User: The target is Cupin, from unclassified Limnohabitans.

Target sequence: MSHASQLPDCDHSPTGIDGVTWNIMGQVYTPKQYDDKQFVWHATFPEESFVPPHTHPEQDEYLSPLNGSVEVVIEGVRTIVRTGEIGYLPKGIPHAFYNNSGKVVQAIFWAEPAGELPALYRRIHNIANPRKVTEISPEFGVVFEQPISSAR

Starting nanobody: QVQLQESGGGLEQPGGSLRLSCATSGVGLRPGGMGWYRQAPGKQRELVATFYSSGATDYADFVEGRFTISRDNAKNTVYLQMNGLRPEDTAVYYCHADFGDVESYRILEYWGQGTQVTVSS

All structures and binding effects discussed here are computed predictions, not measurements.

In the first round, is nanobody Ile107 to Gly expected to keep, gain or lose binding?

Expert: It is likely to lose binding. Ile107, in CDR3, rests against target Phe50, Pro52 and Pro147, and its backbone hydrogen-bonds to that of target Ile148. The variant has no reliable pose, but glycine probably empties this hydrophobic patch and loosens the backbone. The starting nanobody remains the working design.

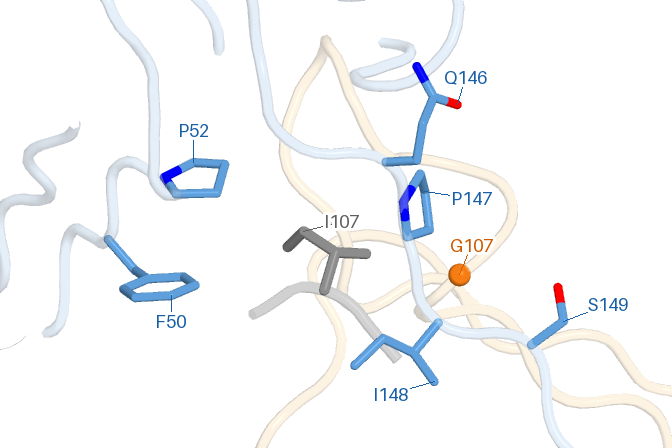
Ile107 to Gly is overlaid on the earlier pose near target Phe50, Pro52 and Pro147, with the old residue gray, the new orange and the target blue. In every panel, a dashed line is a polar contact in that particular model; some don't hold up in repeat predictions, and the text doesn't count them.

User: Does Asp98 to Met with Gly100 to Ile enhance affinity over the working design?

Expert: No, predicted affinity is comparable, so neither CDR3 mutation is kept. Met98 gives up a salt bridge to target Arg131 and leans on target Pro130. Ile100 sits against target Phe50, which glycine only grazes. Nanobody Glu109 also gains contact with target Pro147, while nanobody Arg106 loses its hydrogen bond to the target's Gln146 backbone. New packing may offset lost polar contacts.

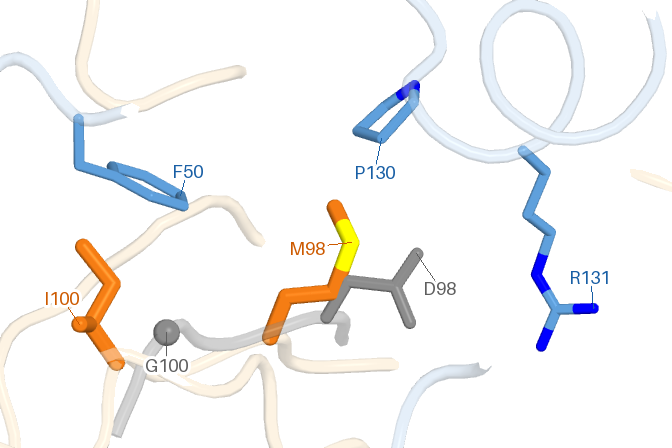
Asp98 to Met and Gly100 to Ile appear with target Phe50, Pro130 and Arg131.

User: Does Gly100 to Pro with Tyr105 to Asp do anything to binding?

Expert: Yes, it weakens predicted binding. Tyr105, in CDR3, lies against target Phe50, Pro53, Val73, Arg78 and Tyr98 and hydrogen-bonds to Glu71. Aspartate would remove the ring and bring negative charge toward that glutamate, while proline could distort the loop. The variant's placement is uncertain, and either mutation may be responsible.

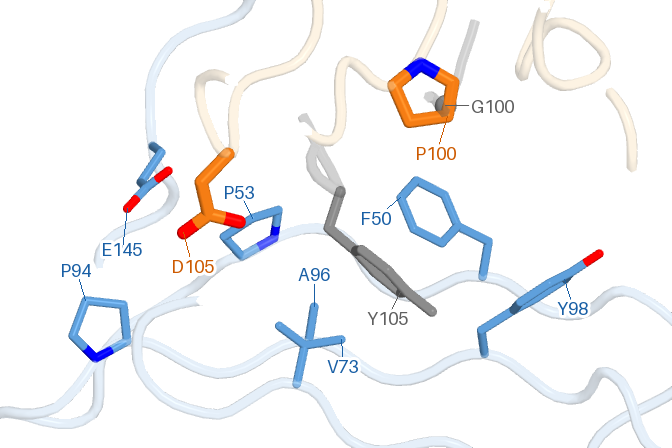
Gly100 to Pro and Tyr105 to Asp are overlaid on the earlier pose near target Phe50, Val73 and Tyr98.

User: Is Arg106 to Ser an upgrade?

Expert: No, a predicted downgrade. This CDR3 arginine forms a salt bridge with target Glu145, hydrogen-bonds to the target's Gln146 backbone and touches its Ile148. No dependable pose emerges for serine, which is presumably too short, and lacks the charge, to stand in.

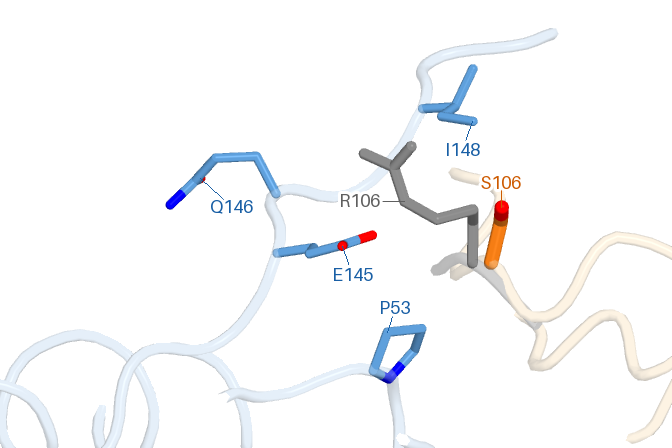
Arg106 to Ser appears with target Glu145, Gln146 and Ile148.

User: What is the predicted binding consequence of Arg30 to Lys with Ser54 to Arg?

Expert: Decline. Arg30, in CDR1, pairs with target Glu48 and both touches and hydrogen-bonds to target Tyr98. Ser54, in CDR2, only brushes target Met25 and Gly26. Lysine may miss arginine's hydrogen-bonding geometry, or Arg54 may fit poorly. The variant has no settled pose to distinguish these possibilities.

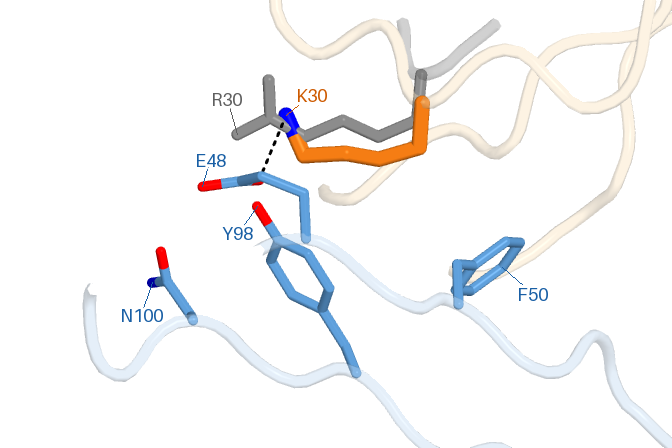
Arg30 to Lys appears with target Glu48 and Tyr98.

User: Should Glu109 to Arg keep, gain or lose binding?

Expert: It is expected to lose binding. Glu109, in CDR3, forms a salt bridge with target Arg131, hydrogen-bonds to target Ser149, and pairs its backbone with Ile148 and Ser150 on the same target strand. The new contacts are unclear, but reversing the charge probably turns attraction to Arg131 into repulsion.

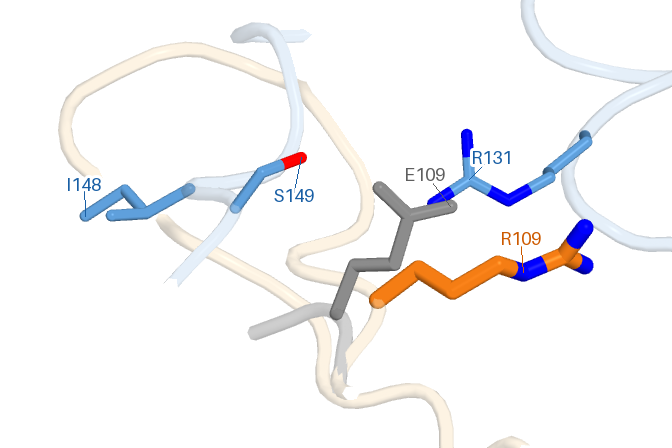
Glu109 to Arg is overlaid on the earlier pose near target Arg131, Ile148 and Ser149.

User: Does Arg30 to Tyr with Glu109 to Asp enhance affinity?

Expert: No, computed affinity is diminished, and the variant cannot be placed reliably. Tyrosine cannot keep the salt bridge to target Glu48, and aspartate, though still negative, may fall short of target Arg131. Either could account for the loss.

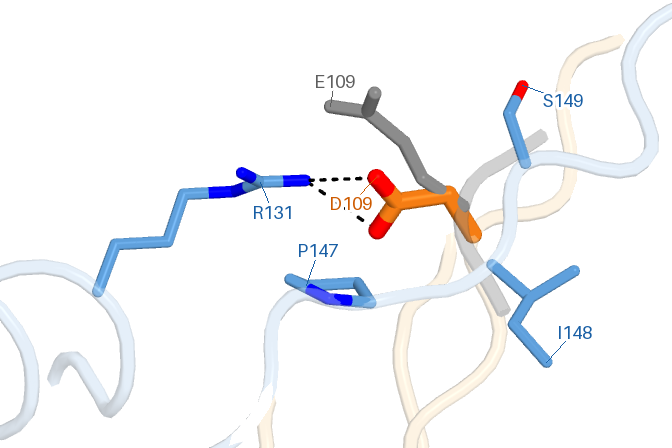
Glu109 to Asp appears with target Arg131 and Ser149.

User: Does Gly100 to Leu with Glu109 to Asp affect binding at all?

Expert: Yes, it is predicted to weaken it. Leucine adds bulk near target Phe50, with uncertain contacts. Asp109 is shared with the previous round, which casts suspicion on its shorter reach toward target Arg131, although neither round isolates it.

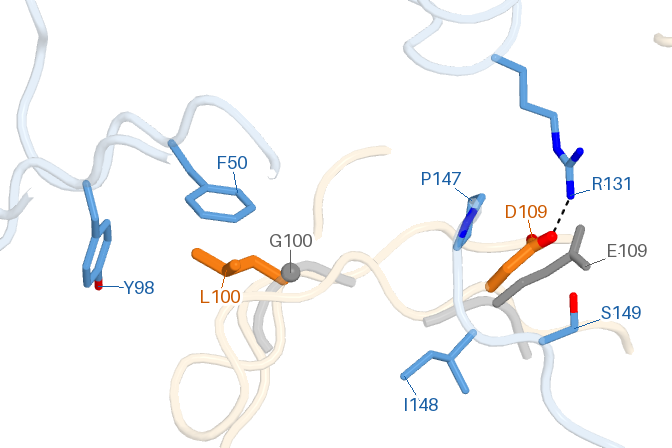
Gly100 to Leu and Glu109 to Asp appear with target Phe50, Tyr98 and Arg131.

User: Is Ile107 to Pro an upgrade?

Expert: No, it is modelled as a downgrade, with no trustworthy pose. Proline lacks an amide hydrogen and restricts the backbone, so it could disrupt pairing with target Ile148, as well as isoleucine's fit against target Phe50, Pro52 and Pro147.

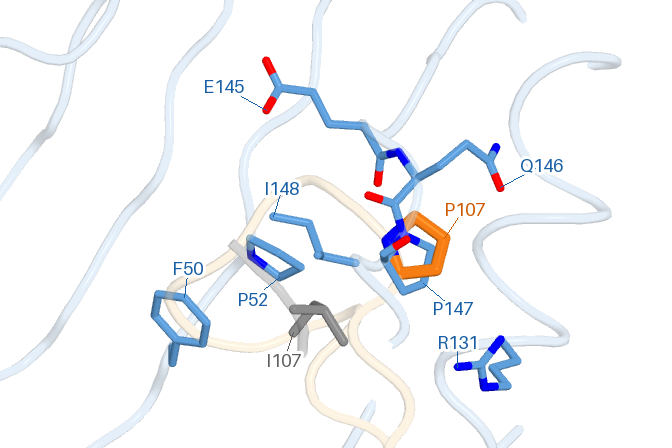
Ile107 to Pro is overlaid on the earlier pose near target Phe50, Pro52 and Ile148.

User: What verdict describes the predicted effect of Ser54 to Phe?

Expert: Improvement. Where serine hardly reaches target Met25 and Gly26, phenylalanine settles against both and against target Ala128. The ring probably helps by covering nonpolar surface on these loops. Phe54 joins the working design.

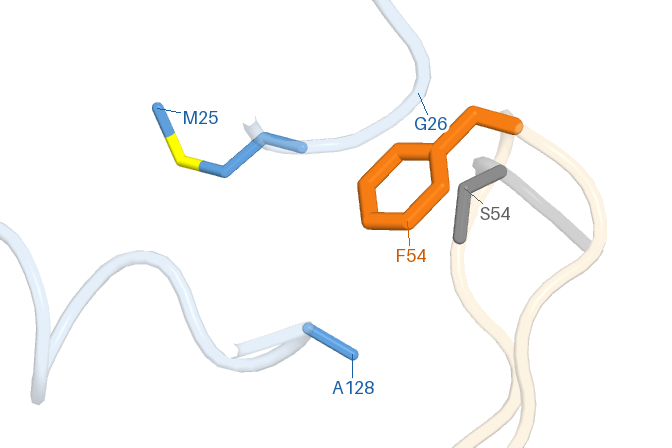
Ser54 to Phe appears with target Met25, Gly26 and Ala128.

User: Is His96 to Tyr with Arg106 to Trp expected to keep, gain or lose binding?

Expert: It is expected to lose a great deal. His96, in CDR3, only skims target Arg131, whereas nanobody Arg106 pairs with target Glu145. Losing that charge pair would fit the serine result, but the pose is unresolved, and added bulk at either position may contribute.

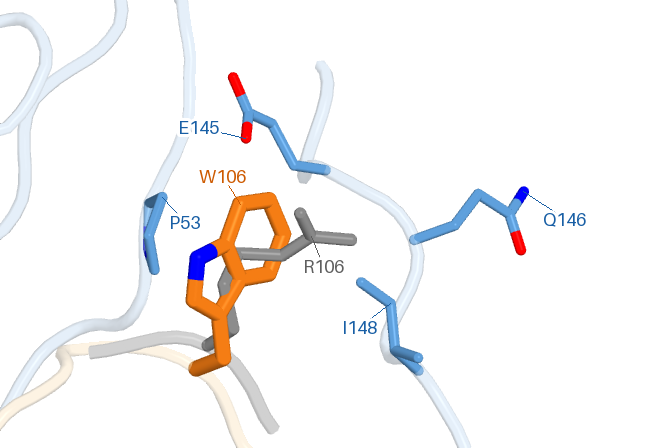
Arg106 to Trp appears with target Glu145, Gln146 and Ile148.

User: Does Asp58 to Lys with Ile107 to Ala show enhanced affinity?

Expert: No, predicted affinity is greatly diminished. Asp58, in CDR2, has only marginal contact with target Asn129. Alanine probably underfills the space isoleucine occupies beside target Phe50, Pro52 and Pro147, echoing glycine. No firm pose supports this, and the charge reversal may also matter.

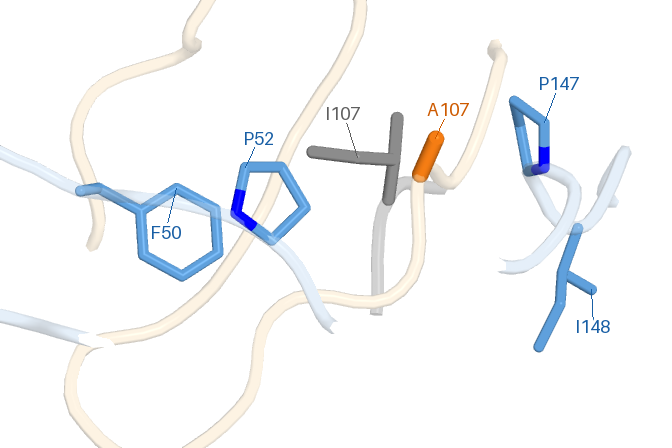
Ile107 to Ala is overlaid on the earlier pose near target Phe50, Pro52 and Pro147.

User: Does Gly32 to Glu with Gly100 to Leu do anything to binding?

Expert: Yes, it strengthens predicted binding, and both mutations enter the working design. Leu100 lies against target Phe50 and Tyr98, where glycine offers little. In CDR1, position 32 goes from no steady contact to grazing Phe50. Nanobody Arg30 adds packing and salt bridging with target Glu48, while nanobody Tyr105 loses contact with target Ala96.

Leucine covering aromatic rings is a plausible cause, though it is not isolated. The result also points further toward Asp109 as the problem in its earlier pairing with Leu100.

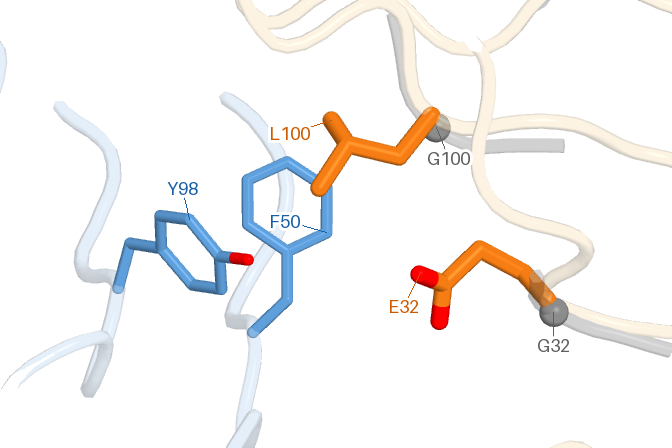
Gly32 to Glu and Gly100 to Leu appear with target Phe50 and Tyr98.

User: Is Tyr52 to Lys with Arg106 to Asn an upgrade?

Expert: No, a large predicted downgrade. Tyr52, in CDR2, covers target Ala128, Asn129 and Pro130, and flexible lysine is probably a poor substitute for its flat ring. Asparagine also forfeits the salt bridge to target Glu145. The variant has no convincing pose, and the two effects cannot be separated.

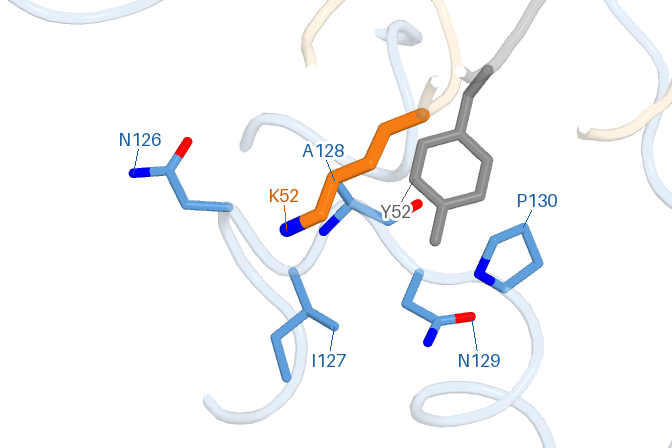
Tyr52 to Lys is overlaid on the earlier pose near target Ala128, Asn129 and Pro130.

User: What is predicted for Glu32 to Tyr with Phe54 to Ser?

Expert: Improvement. Tyr32 nestles against target Phe50, Pro52 and Pro130, a nonpolar surface that glutamate scarcely reaches. Returning to Ser54 gives up the close fit on target Met25, Gly26 and Ala128. Since Phe54 is favorable as a single mutation, tyrosine's gain probably outweighs that loss. The working design now carries Tyr32, Ser54 and Leu100.

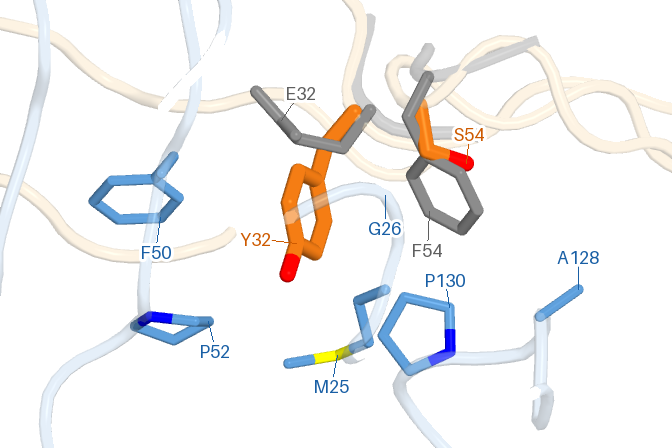
Glu32 to Tyr and Phe54 to Ser appear with target Met25, Phe50, Pro52 and Pro130.

User: Should Tyr32 to Glu alone keep, gain or lose binding?

Expert: It is predicted to lose binding. Glutamate only brushes target Phe50 and Pro130 and leaves target Pro52. Nanobody Arg30 also trades its hydrogen bond to target Tyr98 for one to the target's Glu48 backbone. This round isolates position 32 and supports the value of the ring's packing, so Tyr32 stays.

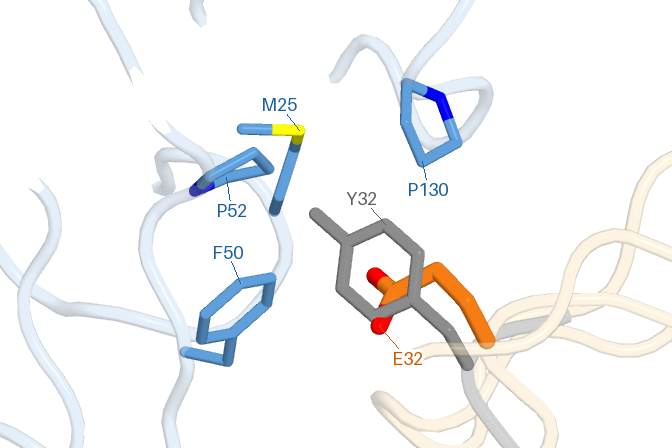
Tyr32 to Glu appears with target Phe50, Pro52 and Pro130.

User: Does Leu108 to Tyr enhance affinity?

Expert: No, modelled affinity is comparable, and Leu108 stays. Either side chain at this CDR3 position rests on target Ile148, and the larger ring finds no new partner, which may explain the indifference.

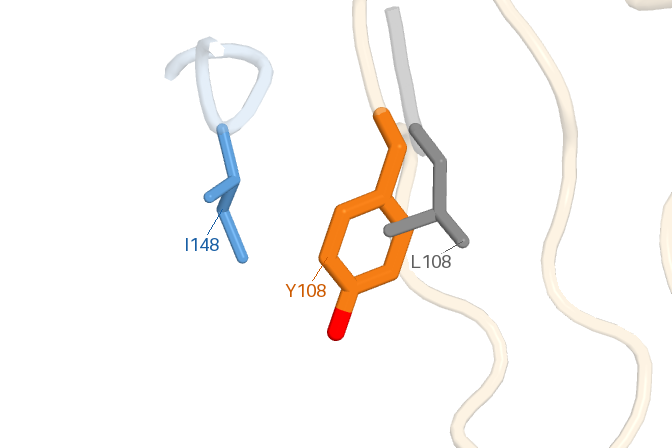
Leu108 to Tyr appears with target Ile148.

User: Does combining Tyr32 to Glu with Leu108 to Tyr change binding?

Expert: Yes, it weakens predicted binding. Tyr108 still meets target Ile148, but Glu32 retains only a glancing contact with target Phe50. Nanobody Leu100 loses target Tyr98 and nanobody Ile107 loses target Pro52, while nanobody Arg30 gains a hydrogen bond to the target's Glu48 backbone. The single mutations point to Glu32 as the cause.

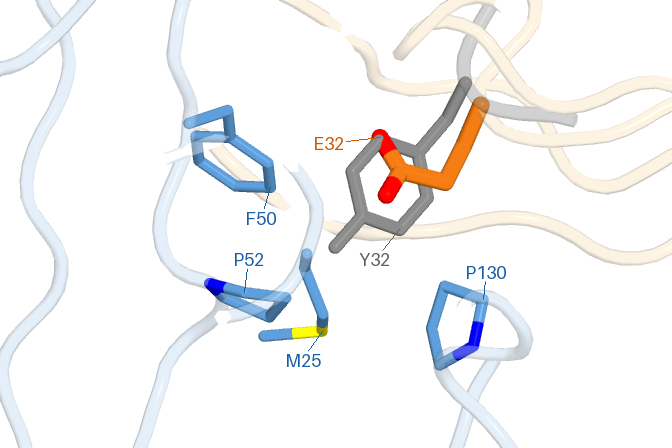
Tyr32 to Glu appears with target Met25, Phe50, Pro52 and Pro130.

User: Which design is best overall?

Expert: The working design, which differs from the start by Gly32 to Tyr and Gly100 to Leu. It is predicted to bind far better than the starting nanobody, and its interface is modelled with confidence.

Final sequence: QVQLQESGGGLEQPGGSLRLSCATSGVGLRPYGMGWYRQAPGKQRELVATFYSSGATDYADFVEGRFTISRDNAKNTVYLQMNGLRPEDTAVYYCHADFLDVESYRILEYWGQGTQVTVSS

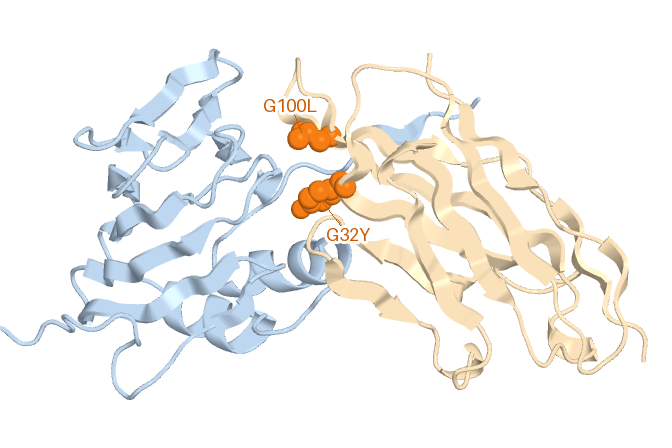
The final complex shows the target in pale blue and the nanobody in pale orange, with the changed side chains as orange spheres.

User: What does this target want from a binder?

Expert: The predictions favor aromatic and aliphatic side chains around target Phe50, supplied by nanobody Tyr32, Leu100, Tyr105 and Ile107, with nanobody Tyr52 covering target Ala128 through Pro130. They also favor keeping the charge pairs: nanobody Arg30 with target Glu48, nanobody Arg106 with target Glu145, and nanobody Glu109 with target Arg131. The backbone at nanobody positions 107 and 109 should stay able to pair with the target strand from Ile148 to Ser150.

Nanobody position 108 accepts leucine or tyrosine, and Asp98 appears replaceable by methionine, at least alongside Ile100. Phe54 helps by itself but is untested with Tyr32.

The predictions argue against shrinking Ile107 or making it proline, removing the charge of Arg106, reversing that of Glu109, or trading Tyr32 for glutamate. Replacing Arg30, Tyr52 or Tyr105, or shortening Glu109, also looks unfavorable, though that evidence comes only from paired mutations.